User: Which surface of the target does this binder cover? The target is a GP-PDE domain-containing protein from Helicobacter, possibly just one domain of it, and the design is a 66-residue minibinder.

Target: MIIIGHKAIAYSSFVKITSIDEISSTNQSCIVWFDSSTFTQEEGLELAKHCCEYEVRYAVMIYTLSDLLLYAALLPQYLIIPKSVQHKAKQYQAIIEHYLLDCKLLCVIKSNAQLAKIAQMGIDGVIFKQVLDNIPSLQH

Starting design: QPPPPESAESRKAALRRRKRRARRALPIASTSPPGSPRMIRRLFALLEEMRQQKIARLREAARRSQ

Structure prediction before any mutation:
Amino acid sequence: MIIIGHKAIAYSSFVKITSIDEISSTNQSCIVWFDSSTFTQEEGLELAKHCCEYEVRYAVMIYTLSDLLLYAALLPQYLIIPKSVQHKAKQYQAIIEHYLLDCKLLCVIKSNAQLAKIAQMGIDGVIFKQVLDNIPSLQH
Amino acid sequence: QPPPPESAESRKAALRRRKRRARRALPIASTSPPGSPRMIRRLFALLEEMRQQKIARLREAARRSQ
Repeated sequence: MIIIGHKAIAYSSFVKITSIDEISSTNQSCIVWFDSSTFTQEEGLELAKHCCEYEVRYAVMIYTLSDLLLYAALLPQYLIIPKSVQHKAKQYQAIIEHYLLDCKLLCVIKSNAQLAKIAQMGIDGVIFKQVLDNIPSLQH
Repeated sequence: QPPPPESAESRKAALRRRKRRARRALPIASTSPPGSPRMIRRLFALLEEMRQQKIARLREAARRSQ
């Protein structure tokens, strides 16, 4: 199981973006990410297509089946689901596995107490909410 | 514990081919209605095509490694 944001495990930084222009200011070692719910479908597709085209490692937070199918075709490194979508996690994971997609599914968690539950669901991994909030306290 | 190792070069080549294919061959236009049953069926069909292409690529790679 992938674990992003645990103190004992090295992980890539995640940088939230709101436009294509912000991508150029990010370190190439970072994963850029955006929340699909804060954009129209057309705007979110534009961001994802840019990342795919220019080989930018990226992740997308998704909320619906149609967004899963749409963004999976655009080769994100991760698809992220918030707690409010966690009840769909097994369905989404099964789709990713059936279609041999390379993207990994991450459930957002707040604490280590949630790890065992997600591990029992057979999900690719988890990401701590603080990593998405860009809080550097884990480094210092 | 993970897996290594097909080869790092083979993975890079696969990613670059996907990027080019995604750029040229995206059947989903930015003007398509979001979330419609027709759009969902088209997206599943696209993923099935991508799955079949991946299977063919893996068979070709296995044949070349003999």

Advisor: It covers a mostly hydrophobic patch formed by target L65, L69, L70, A73 and L74, together with neighbouring H98, Y99, L100 and D102. The binder's second helix supplies most of the contacts. All structures and outcomes here are computed predictions, not measurements.

User: The first trial is K19R, at a position in the binder's first helix with no steady target contact. How does predicted affinity change?

Advisor: It holds steady. The pose shifts, but arginine finds no lasting partner either. The starting design remains the running best.

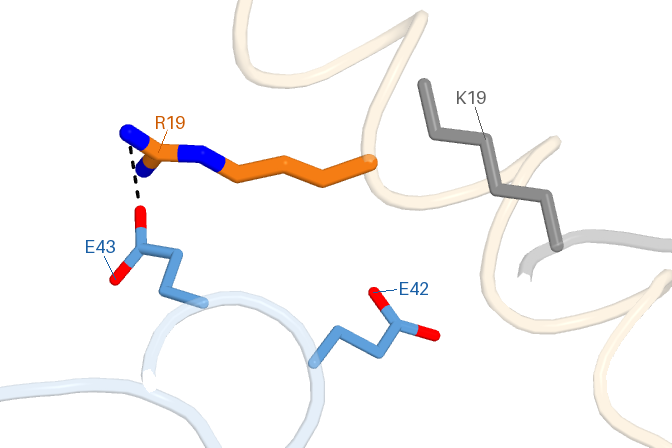
K19R near target E42 and E43, with the old binder laid onto the new pose, the old side chain gray, the new one orange and target residues blue. Dashes in these pictures mark polar contacts in a single prediction; the discussion ignores those that don't recur across predictions.

User: Binder R51, in the second helix, hydrogen-bonds to the backbone of target H98 and rests against Y99 and L100. Does R51Q gain or lose affinity?

Advisor: It loses a great deal of predicted affinity, and the binder cannot be placed reliably. Glutamine can donate hydrogen bonds, but is probably too short to reach that backbone while lying along Y99 and L100.

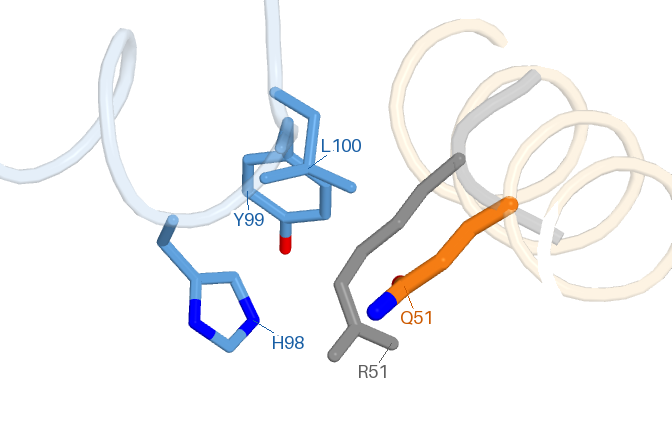
R51Q laid onto the earlier pose, with target H98, Y99 and L100.

User: Next, K19R is paired with L47A, in the second helix, where leucine touches target L69, A73 and Y99. Does binding get better or worse?

Advisor: Far worse, by prediction. Alanine reaches only Y99, the pose shifts, and binder I55 leaves target L100, though some contacts form elsewhere. Since K19R alone is neutral, the lost hydrophobic bulk at 47 is the likely cause.

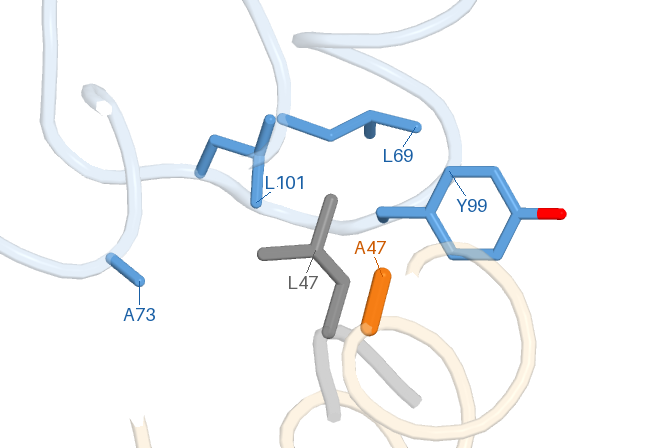
L47A with target L69, A73, Y99 and L101.

User: Binder F44, also in the second helix, lies against target L65, L69 and Y99. Describe the effect of F44A.

Advisor: Predicted affinity falls sharply, and no dependable pose emerges. A methyl group presumably cannot cover the hydrophobic surface that the ring does.

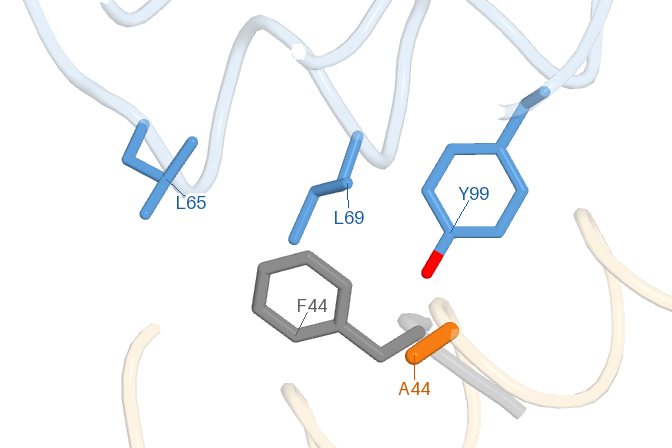
F44A with target L65, L69 and Y99.

User: Does R51N, replacing the arginine that meets target H98, Y99 and L100, gain or lose affinity?

Advisor: It is predicted to lose heavily, leaving the binder's placement uncertain. Asparagine is even shorter than glutamine, which fits a need for arginine's reach, and perhaps its charge.

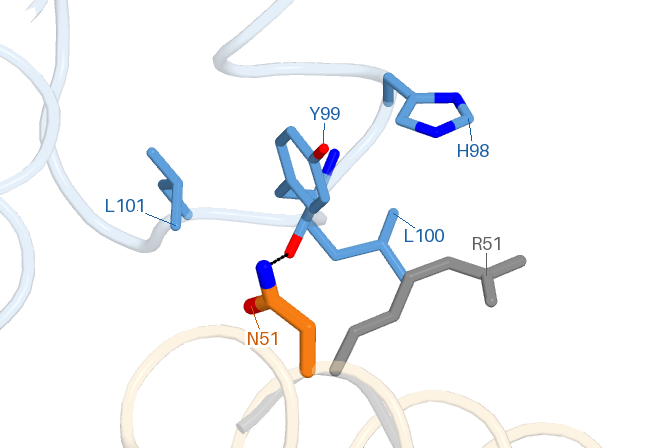
R51N with target H98, Y99, L100 and L101.

User: Is binding better or worse when F44S replaces the ring beside target L65, L69 and Y99?

Advisor: Much worse in the prediction, again without a trustworthy pose. Serine is small like alanine and also polar, so it likely suits this greasy patch poorly.

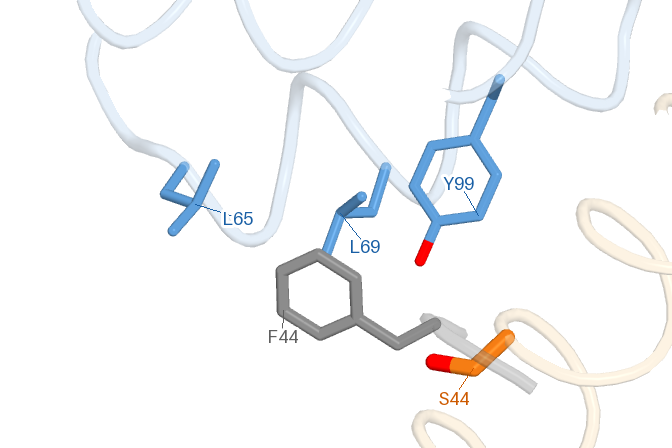
F44S with target L65, L69 and Y99.

User: Binder P33 sits in the loop between the helices, with no lasting target contact. What does P33T do?

Advisor: Predicted affinity stays level. The pose moves, but threonine makes no steady contact either, suggesting that this proline's rigidity is dispensable. The substitution is not kept.

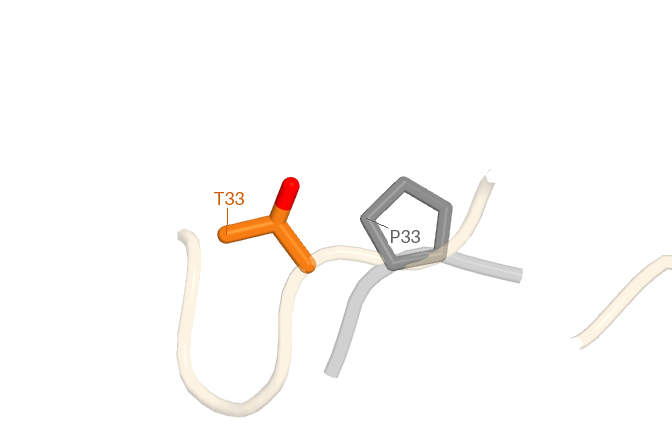
P33T, with no target residue close enough to be drawn.

User: R18Q changes a first-helix residue with no steady contact, while L47A trims the leucine on target L69, A73 and Y99. Is that a gain or a loss?

Advisor: A large predicted loss. In a shifted pose, binder Q18 meets target L75, but A47 again retains only Y99. Both variants carrying L47A fare badly, which points to the missing leucine, although that substitution is not tested alone.

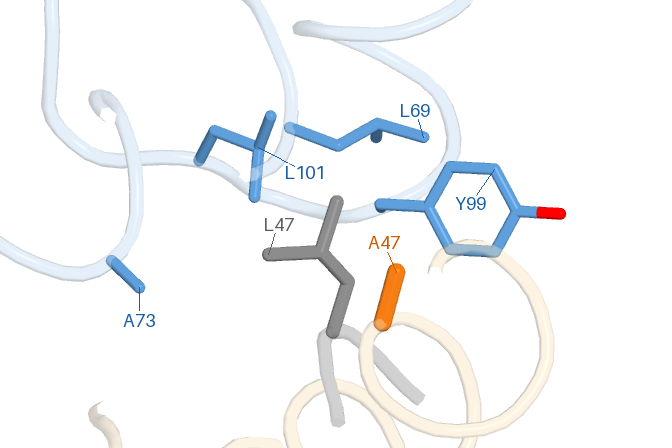
L47A with target L69, A73, Y99 and L101.

User: Binder R21, in the first helix, has no consistent partner on the target. Is binding better or worse with R21N?

Advisor: Better, by prediction, and this becomes the running best. The pose shifts, with N21 only grazing target A73, L74 and L75. Binder M39, R51 and K54 gain packing against target Q41, H98 and L100 respectively, while binder P34 loses Q41 and F44 loses L65. The benefit may come from this reseating, since asparagine's own contacts explain little.

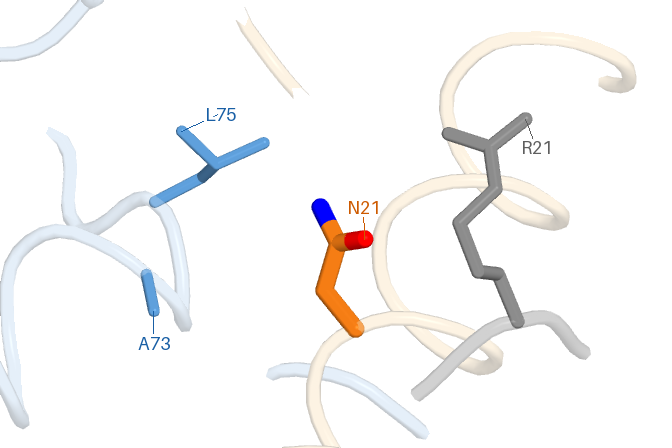
R21N with target A73 and L75, the old binder laid onto the new pose.

User: In that design's second helix, L43 touches target L69 and L70, and F44 touches L69 and Y99. Describe the effect of L43F with F44R.

Advisor: Predicted affinity drops steeply, with no reliable pose. Arginine may bring charge into a hydrophobic patch, and phenylalanine may crowd position 43, but their effects cannot be separated.

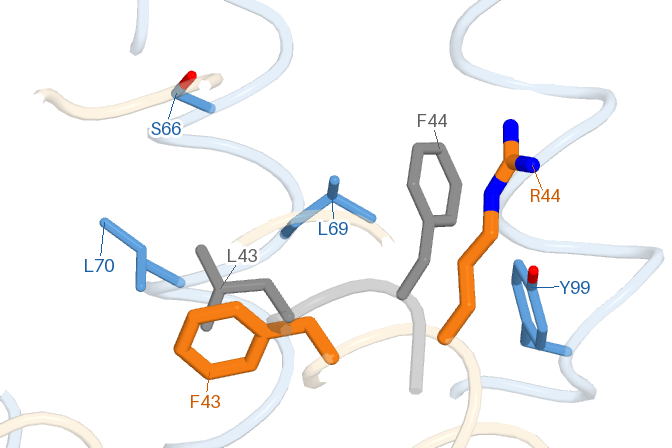
L43F and F44R with target S66, L69, L70 and Y99.

User: Binder A22, in the first helix, brushes target K49 and L74, while R51 holds H98, Y99 and L100. Does A22I with R51E gain or lose affinity?

Advisor: It loses substantially in the prediction, and the pose is unresolved. Given the other substitutions at 51, the shorter, negatively charged glutamate is the likelier cause. Isoleucine's own effect is unknown.

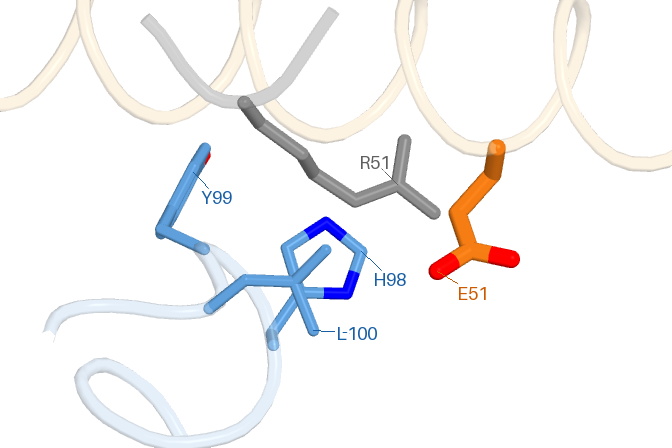
R51E laid onto the earlier pose, with target H98, Y99 and L100.

User: In the running best, binder R18 rests on target L75, and A22 just reaches K49 and L74. Is binding better or worse with R18Q and A22M?

Advisor: It is predicted to be far better, so both join R21N in the running best. Binder M22 nestles among target A48, K49, C52 and L74, while Q18 touches C52 and hydrogen-bonds to the L75 backbone. Binder R11 also bonds to the backbone of target E55, though it lies against the like-charged R57, and K19 leaves target E53. Methionine plausibly fills space that alanine leaves empty, with glutamine securing its edge, but neither can be credited alone.

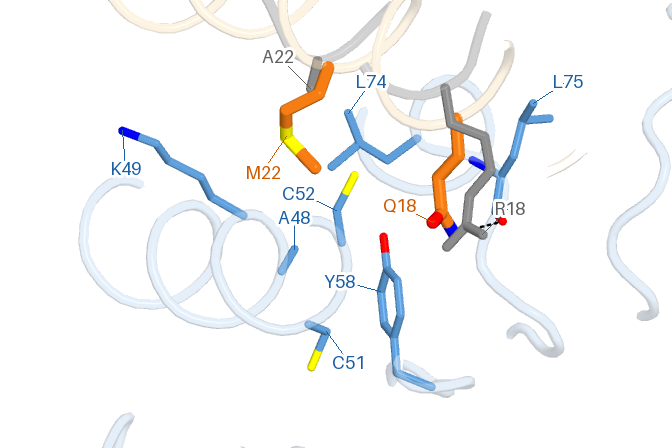
R18Q and A22M with target A48, K49, C51, C52, Y58, L74 and L75.

User: Binder A8, in the first helix, has no steady contact, and M39, in the second, lies on target Q41 and L70. What do A8P and M39Q do together?

Advisor: Predicted affinity barely moves, and neither is kept. P8 stays out of the interface, while Q39 trades the packing for a hydrogen bond to target Q41, perhaps an even exchange.

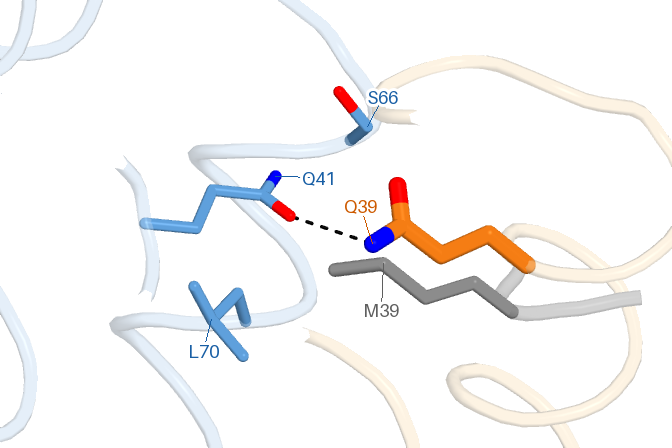
M39Q with target Q41, S66 and L70.

User: Does M39A, shortening that methionine on target Q41 and L70, gain or lose affinity?

Advisor: It loses predicted affinity. Alanine makes no lasting contact, and binder R11 lets go of target E55 and R57. New contacts elsewhere apparently do not compensate, so position 39 seems to need enough length to reach the target.

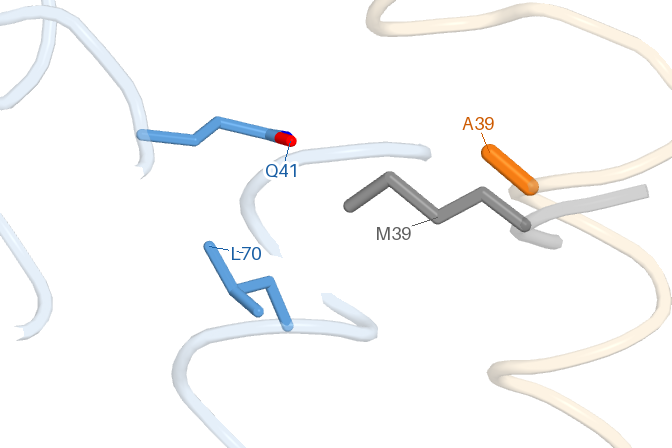
M39A with target Q41 and L70.

User: With M39Q alone, replacing the same contacts on target Q41 and L70, is binding better or worse?

Advisor: Most likely neither, as predicted binding is about the same, and M39 stays. Glutamine again hydrogen-bonds to target Q41, supporting the idea that either polar or nonpolar contact serves here.

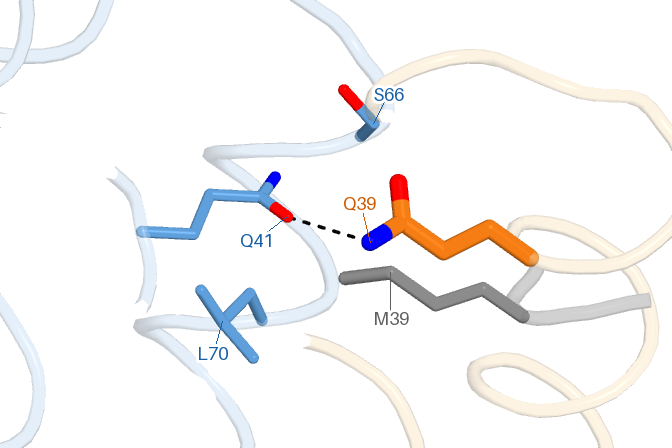
M39Q with target Q41, S66 and L70.

User: Binder L15, in the first helix, leans against target E55. Describe the effect of L15K.

Advisor: Predicted affinity falls. Lysine keeps the contact and adds a salt bridge to E55, but binder R11 loses its hydrogen bond to that residue's backbone and its contact with target R57. Those R11 contacts also vanish harmlessly with M39Q, so the contacts do not explain the decline.

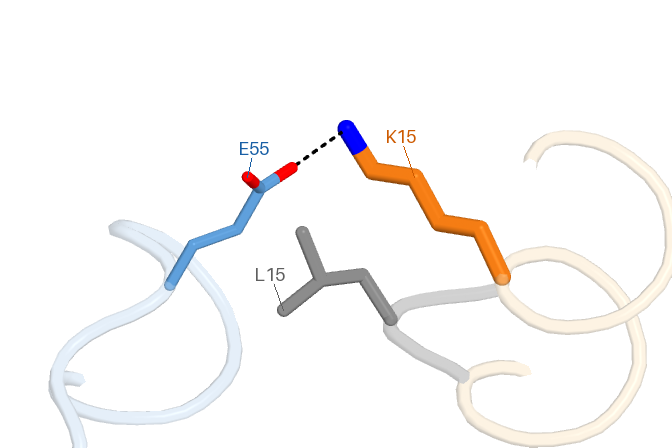
L15K with target E55.

User: Which design is best overall?

Advisor: The one carrying R18Q, R21N and A22M. It is predicted to bind far better than the start, and its interface is modelled with confidence.

Final design: QPPPPESAESRKAALRRQKRNMRRALPIASTSPPGSPRMIRRLFALLEEMRQQKIARLREAARRSQ

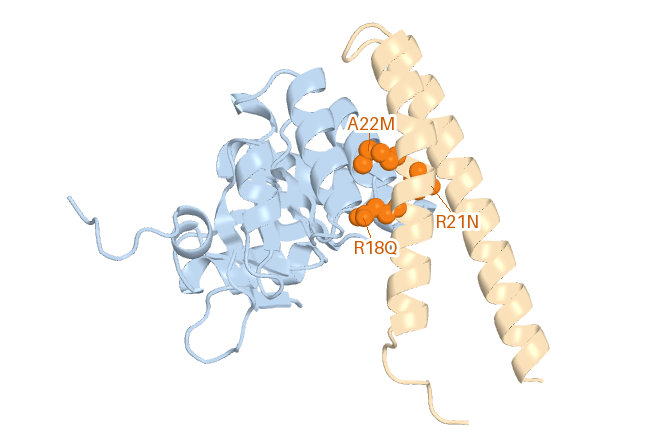
The whole final complex, with the target pale blue, the binder pale orange and the side chains changed by R18Q, R21N and A22M as orange spheres.

User: What does this target want from a binder?

Advisor: The predictions favor large hydrophobic side chains at binder positions 44 and 47, flanked by L43 and M50, over target L69, L70, A73 and Y99. They favor arginine at 51, reaching the backbone of target H98. Nearby, binder K54 pairs with target D102, though its importance is untested.

On the first helix, they favor methionine at 22, against target A48, K49, C52 and L74, together with neutral amides at 18 and 21, which in the final model bond to the backbones of target L75 and A73. Binder position 39 accepts methionine or glutamine, both long enough to reach target Q41.

They argue against small residues at 39, 44 or 47, shorter polar or acidic ones at 51, and lysine at 15 despite its salt bridge. The substitutions tried at 8, 19 and 33 offer no predicted gain.